# Substitutions in a minibinder for a TolC family protein

The starting design is an 89-residue helical minibinder, and it has no reliably modelled position on its target, a TolC family protein from Dolichospermum. All structures and effects on binding described here are computed, and none has been measured.

Target sequence: MTFFLVRLGNLAHAENQITTLAKDEGLVRQAIATLAEDQAQAKYAQSQTKRYNELYKNGAVSQDQAQLYSTNSETSQATLQADREAIQNAQAVVRGDKIAI

Starting design: SSEARELIGIARDMIEQGVFDFAGATLAIAASMMEPDDEEFEEVIELARDGPDELYRGLERAAEGMAEKYPDDDPSLREQLEEVRAARS

Folding the sequences together gives this model.
């Protein structure tokens, strides 16, 4: 009886550790996916900034119009910074999970 | 750019921790921020060339996924990865 209870306890503990690691690896994957989405948006914002800076340099748009796109690009970069930090935080949790195993 | 360099740093940390598919995906995103003649772009390609197969595959999958979503994007990453694939086979 005692030998079987110890074996069942060890199996349940191992399954909990595997489930926790799988959940936390999923959170890393989600954070990377969020970064990928926001990078695509930031790339579009940078492309628009380049376009409107050239138009401003040639006199085709106002400074306010070019600055609007420059501001949007800056906002997109701040979002990417937050996304990078989220990846680092989620990865630290996975690292801790692996150490506990 | 400083943003791409930071992503390469994150990917190198992932490599140290053995999460190579995540590192590859992160490098693909970093490469999408670069011009093909940037020094950091060559760094990404060297990591893919010299790294484990799982790193290369993670990078390849992410590059293919980005190309499907944004087909008008610069094809340089995919072209370089095809050369890396040939060299690794």
């Amino acid at each position: 009886m005692t030998f079987f209870l110890v074996r069942l306890g060890n199996l349940a503990h191992a399954e909990n550790q595997i489930t926790t690691l799988a959940k936390d690896e999923g959170l890393v994957r989600q954070a990377i996916a969020t970064l990928a989405e926001d990078q695509a948006q930031a790339k579009y914002a940078q492309s628009q900034t380049k376009r409107y800076n050239e138009l401003y340099k040639n006199g085709a748009v106002s400074q306010d119009q070019a600055q609007l796109y420059s501001t949007n690009s800056e906002t997109s970069q701040a979002t990417l910074q937050a996304d990078r930090e989220a990846i680092q935080n989620a990865q630290a949790v996975v690292r801790g999970d692996k150490i506990a195993i | 750019s400083s943003e791409a360099r930071e992503l390469i740093g994150i990917a190198r940390d992932m490599i140290e921790q053995g999460v190579f598919d995540f590192a590859g995906a992160t490098l693909a995103i970093a490469a999408s921020m670069m011009e093909p003649d940037d020094e950091e772009f060559e760094e990404v390609i060297e990591l893919a060339r010299d790294g484990p197969d799982e790193l290369y595959r993670g990078l390849e999958r992410a590059a293919e996924g980005m190309a499907e979503k944004y087909p008008d994007d610069d094809p340089s990453l995919r072209e370089q990865l095809e050369e890396v694939r040939a060299a690794r086979s």

Each mutant is made from, and compared with, the parent, meaning the best design so far. Substitutions are always in the binder.

## Lys69 to Leu

Q: What happens when Lys69, in helix 4, becomes Leu?

A: The substitution is predicted to be harmful. It trades a positive charge for a hydrophobic side chain, but neither design docks convincingly, so contacts cannot explain the result.

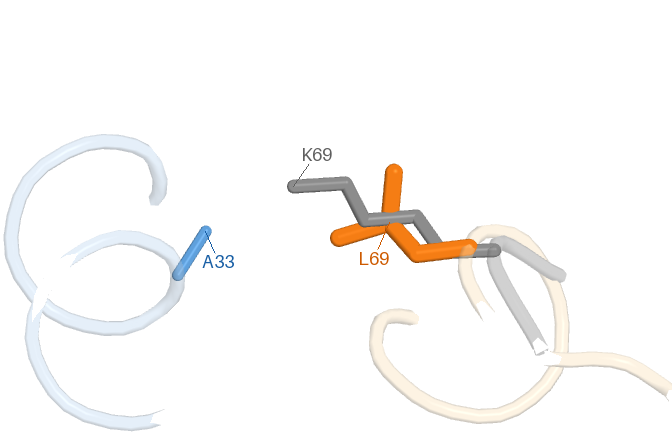
Lys69 to Leu near target Ala33, with the parent overlaid on the mutant's pose; the old side chain is gray, the new one orange and target residues blue. These views use one predicted model apiece and draw its polar contacts as dashes; the description keeps to bonds found in a majority of the models.

## Ile29 to Tyr

Q: How does Tyr fare in place of Ile29, in helix 2?

A: This mutant is predicted to be deleterious. Tyr is bulkier and adds a hydroxyl group, though with both placements uncertain, no particular clash can be blamed.

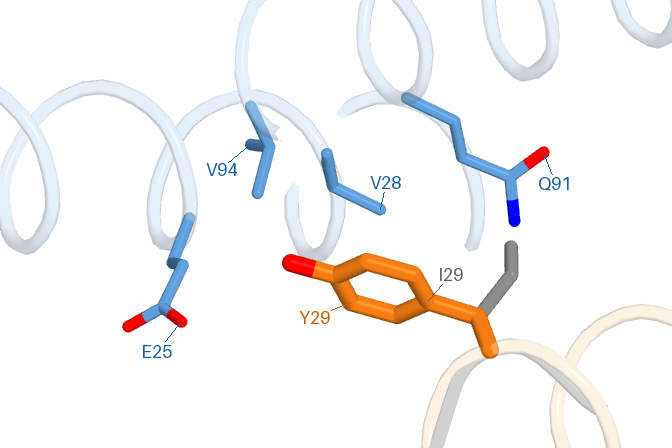
Ile29 to Tyr with target Glu25, Val28, Gln91 and Val94, the parent overlaid on the mutant's pose.

## Ile10 to Val

Q: What does changing Ile10 to Val do in helix 1?

A: The trim is predicted to be harmful. Val keeps the branched shape with one carbon fewer, and the binder still has no dependable pose.

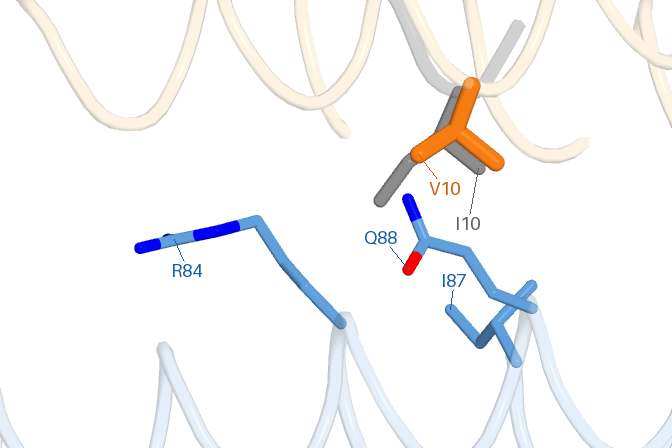
Ile10 to Val beside target Arg84, Ile87 and Gln88.

## Ser32 to Ala

Q: What if Ser32, in helix 2, becomes Ala?

A: Removing the hydroxyl is predicted to be deleterious. Ala generally suits helices, yet the docking stays unresolved and offers no explanation.

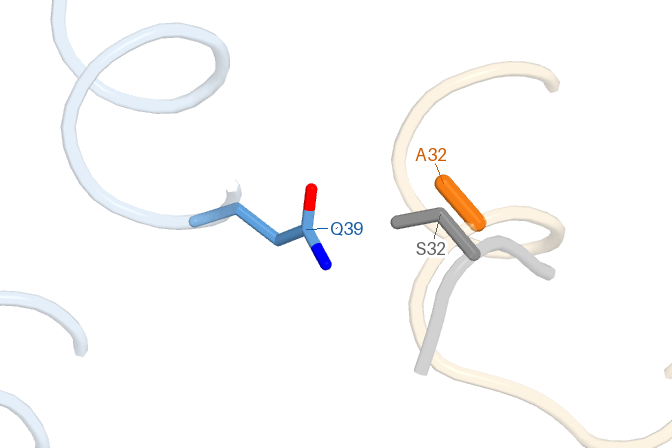
Ser32 to Ala beside target Gln39.

## Glu3 to Asp and Asp73 to Gly

Q: How do Glu3 to Asp, in helix 1, and Asp73 to Gly, in a loop, fare together?

A: The pair is predicted to be harmful. One shortens an acidic side chain, while the other removes one and frees the backbone. This mutant cannot separate their effects, and its placement is unreliable.

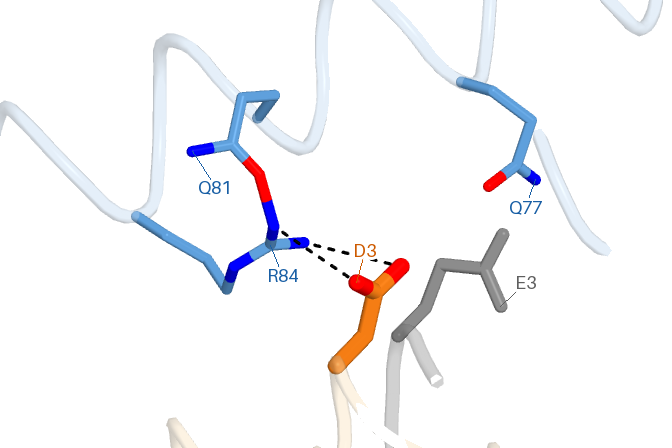
Glu3 to Asp beside target Gln77, Gln81 and Arg84.

## Ile10 to Asn and Ile29 to Asn

Q: What follows from replacing both Ile10 and Ile29 with Asn?

A: Together they are predicted to be deleterious. Helices 1 and 2 each lose hydrophobic surface to a polar amide, but there are no trustworthy contacts to show which loss matters.

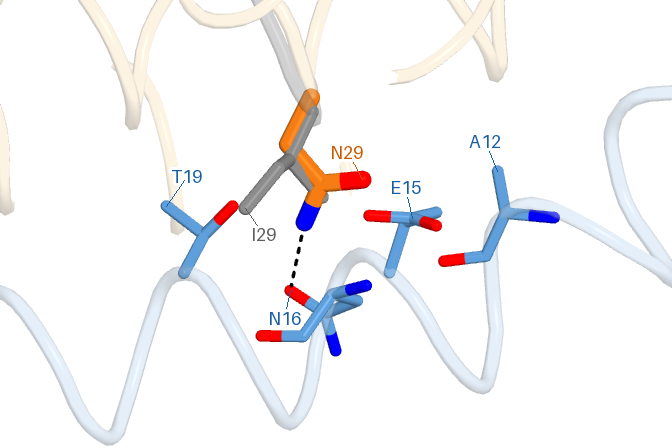
Ile29 to Asn with target Ala12, Glu15, Asn16 and Thr19, the parent overlaid on the mutant's pose.

## Glu3 to Asp

Q: What does Glu3 to Asp do alone?

A: It is predicted to be neutral, and the parent is kept. The negative charge is preserved and the pose remains uncertain. This suggests that the earlier pair suffered from Asp73 to Gly, alone or in combination.

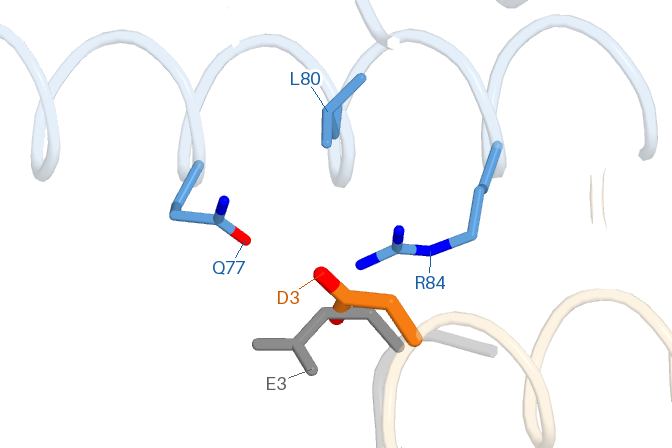
Glu3 to Asp beside target Gln77, Leu80 and Arg84.

## Ile29 to Val

Q: How does the smaller Val do in place of Ile29?

A: Shortening this side chain is predicted to be harmful. Again there is no credible interface to inspect, but with both Tyr and Val falling short, the position may be sensitive to shape.

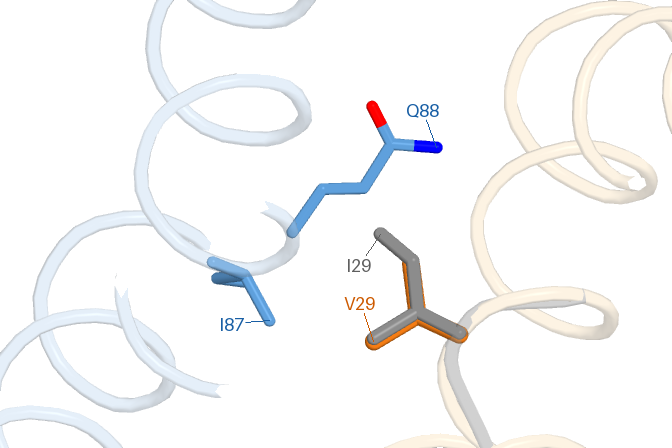
Ile29 to Val with target Ile87 and Gln88, the parent overlaid on the mutant's pose.

## Ile10 to Trp

Q: What happens when Ile10 becomes Trp?

A: The large ring is predicted to be deleterious. The binder remains without a settled position, so the cause is unclear, but neither shrinking nor enlarging Ile10 has paid off.

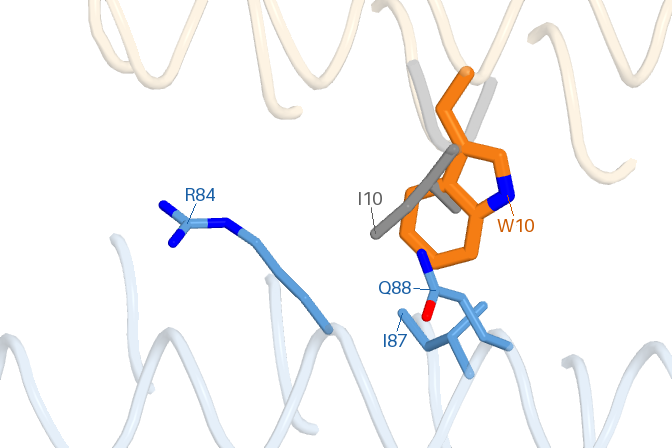
Ile10 to Trp beside target Arg84, Ile87 and Gln88.

## Met33 to Ser

Q: What is the effect of Met33 to Ser, in helix 2?

A: This substitution is predicted to be highly beneficial, and the mutant becomes the parent. The binder now takes a well-defined position against the target's helices, with Ser33 only grazing target Gln39. So light a contact hardly explains the gain. Possibly the long Met side chain kept helix 2 from settling against the target.

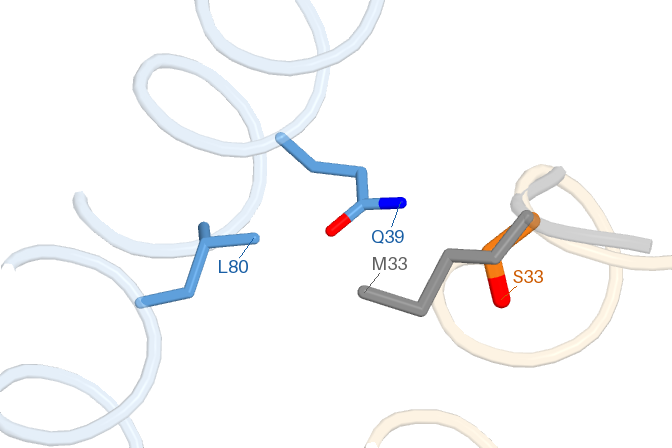
Met33 to Ser beside target Gln39 and Leu80.

## Glu3 to Leu and Phe22 to Val

Q: What comes of combining Glu3 to Leu with Phe22 to Val, in helix 2?

A: The combination is predicted to be very harmful. In the parent, Glu3 rests against target Leu80 and Arg84 and forms a salt bridge with that arginine, while Phe22 lies against target Glu25, Val28, Arg29 and Ile32. The mutant can no longer be placed reliably. Leu cannot pair with a charge and Val covers much less surface than Phe, so either substitution could be responsible.

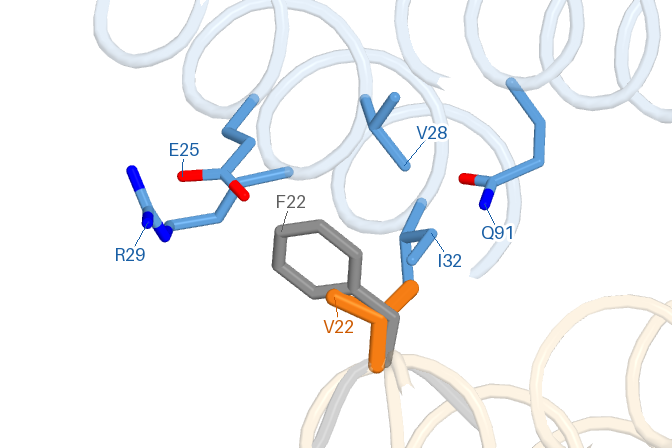
Phe22 to Val with target Glu25, Val28, Arg29, Ile32 and Gln91, the mutant overlaid on the parent's pose.

## Phe22 to Trp and Thr26 to Val

Q: How does helix 2 respond to Phe22 to Trp together with Thr26 to Val?

A: The pair is predicted to be strongly helpful, and both are carried forward. Trp22 keeps the contacts with target Glu25, Val28 and Ile32, gives up Arg29 and reaches Val94. Thr26 only brushed target Ile32, whereas Val26, with a methyl in place of the hydroxyl, sits against it. Elsewhere, binder Gln17 loses contact with target Arg95. Fuller coverage of this hydrophobic patch probably explains the gain, though neither substitution can be credited alone.

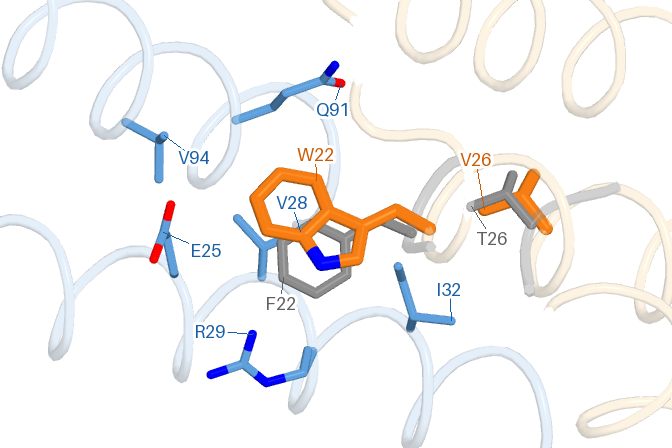
Phe22 to Trp and Thr26 to Val among target Glu25, Val28, Arg29, Ile32, Gln91 and Val94.

## Ile10 to Glu

Q: What does Ile10 to Glu do in this parent?

A: It is predicted to be severely deleterious. Ile10 nestles against target Arg84 and Gln88. Glu10 keeps only the Arg84 contact and, despite the opposite charges, forms no salt bridge. With the earlier Val and Trp results, this suggests that the site prefers a hydrophobic side chain of Ile's size and shape.

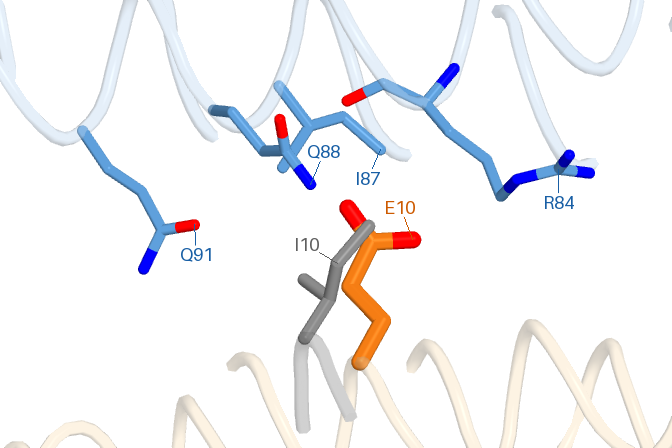
Ile10 to Glu beside target Arg84, Ile87, Gln88 and Gln91.

## Glu3 to Val and Ser33 to Ala

Q: What happens with Glu3 to Val and Ser33 to Ala together?

A: This mutant is predicted to be markedly harmful. Val3 loses the salt bridge and packing with target Arg84, and only skims target Gln39, Gln77 and Leu80. Ala33 grazes Gln39 just as Ser did. Binder Glu6 picks up a salt bridge with Arg84, apparently without compensating. Losing Glu3 is a plausible cause, since both mutants that remove its charge fare poorly, but each carries a second substitution.

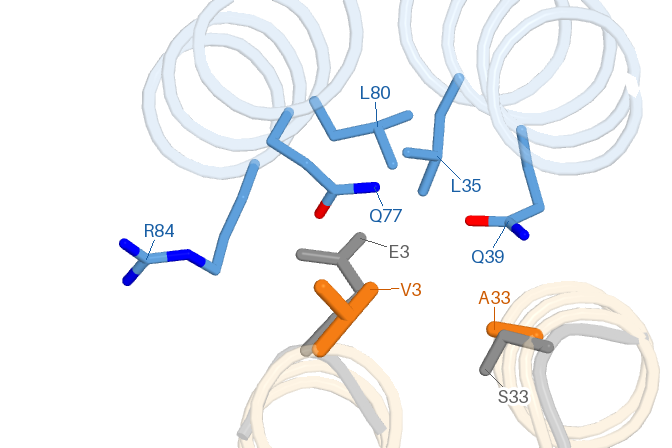
Glu3 to Val and Ser33 to Ala with target Leu35, Gln39, Gln77, Leu80 and Arg84.

## Val19 to Glu

Q: How does Glu fare in place of Val19, in the loop between helices 1 and 2?

A: The substitution is predicted to be beneficial, giving a new parent. Val19 made only glancing contact with target Lys98, while the longer, acidic Glu19 forms a salt bridge with it. Glu19 also comes near the like charge of target Glu25, but the attraction seems to outweigh that repulsion.

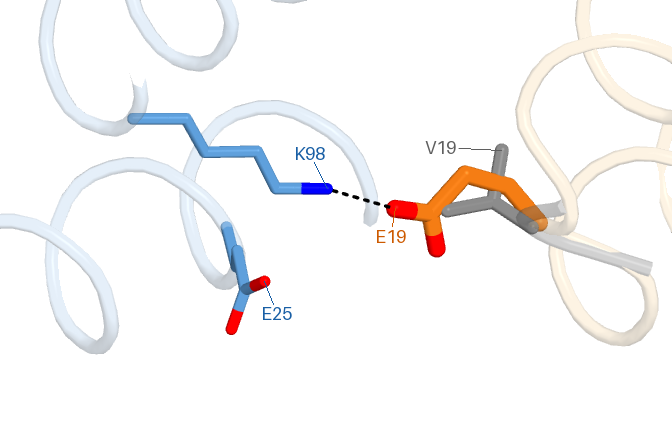
Val19 to Glu beside target Glu25 and Lys98.

## Ile29 to Phe

Q: What if Ile29 becomes Phe?

A: The change is predicted to be highly deleterious, so Ile stays. In the parent it fits against target Leu35, Ala36 and Gln39, and with Phe the defined pose is lost. Since Tyr and Val also fell short in the starting design, a specific fit probably matters more here than hydrophobicity alone.

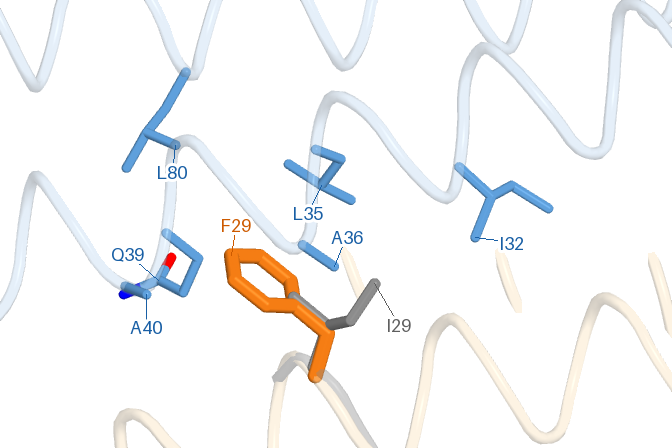
Ile29 to Phe with target Ile32, Leu35, Ala36, Gln39, Ala40 and Leu80, the mutant overlaid on the parent's pose.

## The resulting design

The best design overall combines Val19 to Glu, Phe22 to Trp, Thr26 to Val and Met33 to Ser. It is predicted to be far better than the start, with a confidently modelled interface.

Final design: SSEARELIGIARDMIEQGEFDWAGAVLAIAASSMEPDDEEFEEVIELARDGPDELYRGLERAAEGMAEKYPDDDPSLREQLEEVRAARS

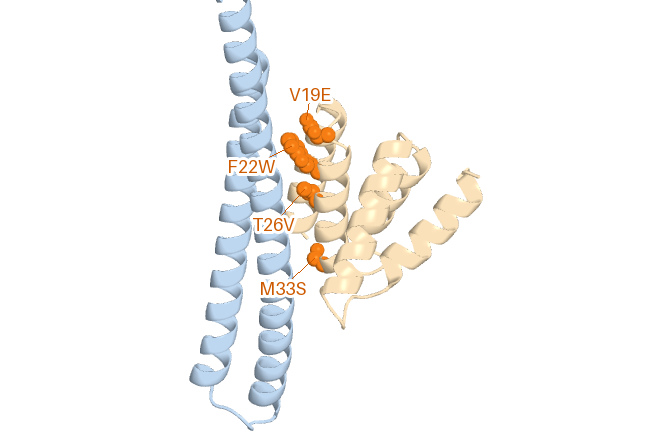
The final complex, with the target pale blue, the binder pale orange and side chains that differ from the start as orange spheres.

## What this target wants from a binder

The predictions favor a hydrophobic face on binder helix 2: a large aromatic at position 22 over target Val28, Ile32 and Val94, Val26 against Ile32, and Ile29 against Leu35, Ala36 and Gln39. At position 33 they favor the small Ser over Met.

On helix 1, they favor Ile10 against target Arg84 and Gln88. Acidic residues near the ends of the interface appear to suit the target's positive charges, with Glu19 facing Lys98 and, less certainly, Glu3 facing Arg84.

Binder Lys69 and Ser32 also look worth keeping. In the final model, Lys69 forms a salt bridge with target Glu37, and Ser32 makes a backbone hydrogen bond with target Lys43. Binder Glu6, Leu7, Met14 and Tyr70 add packing but were never varied.

The predictions argue against resizing Ile10 or Ile29, making either polar, or keeping Met at position 33. From paired substitutions only, they also caution against removing the charge at position 3 or shrinking position 22.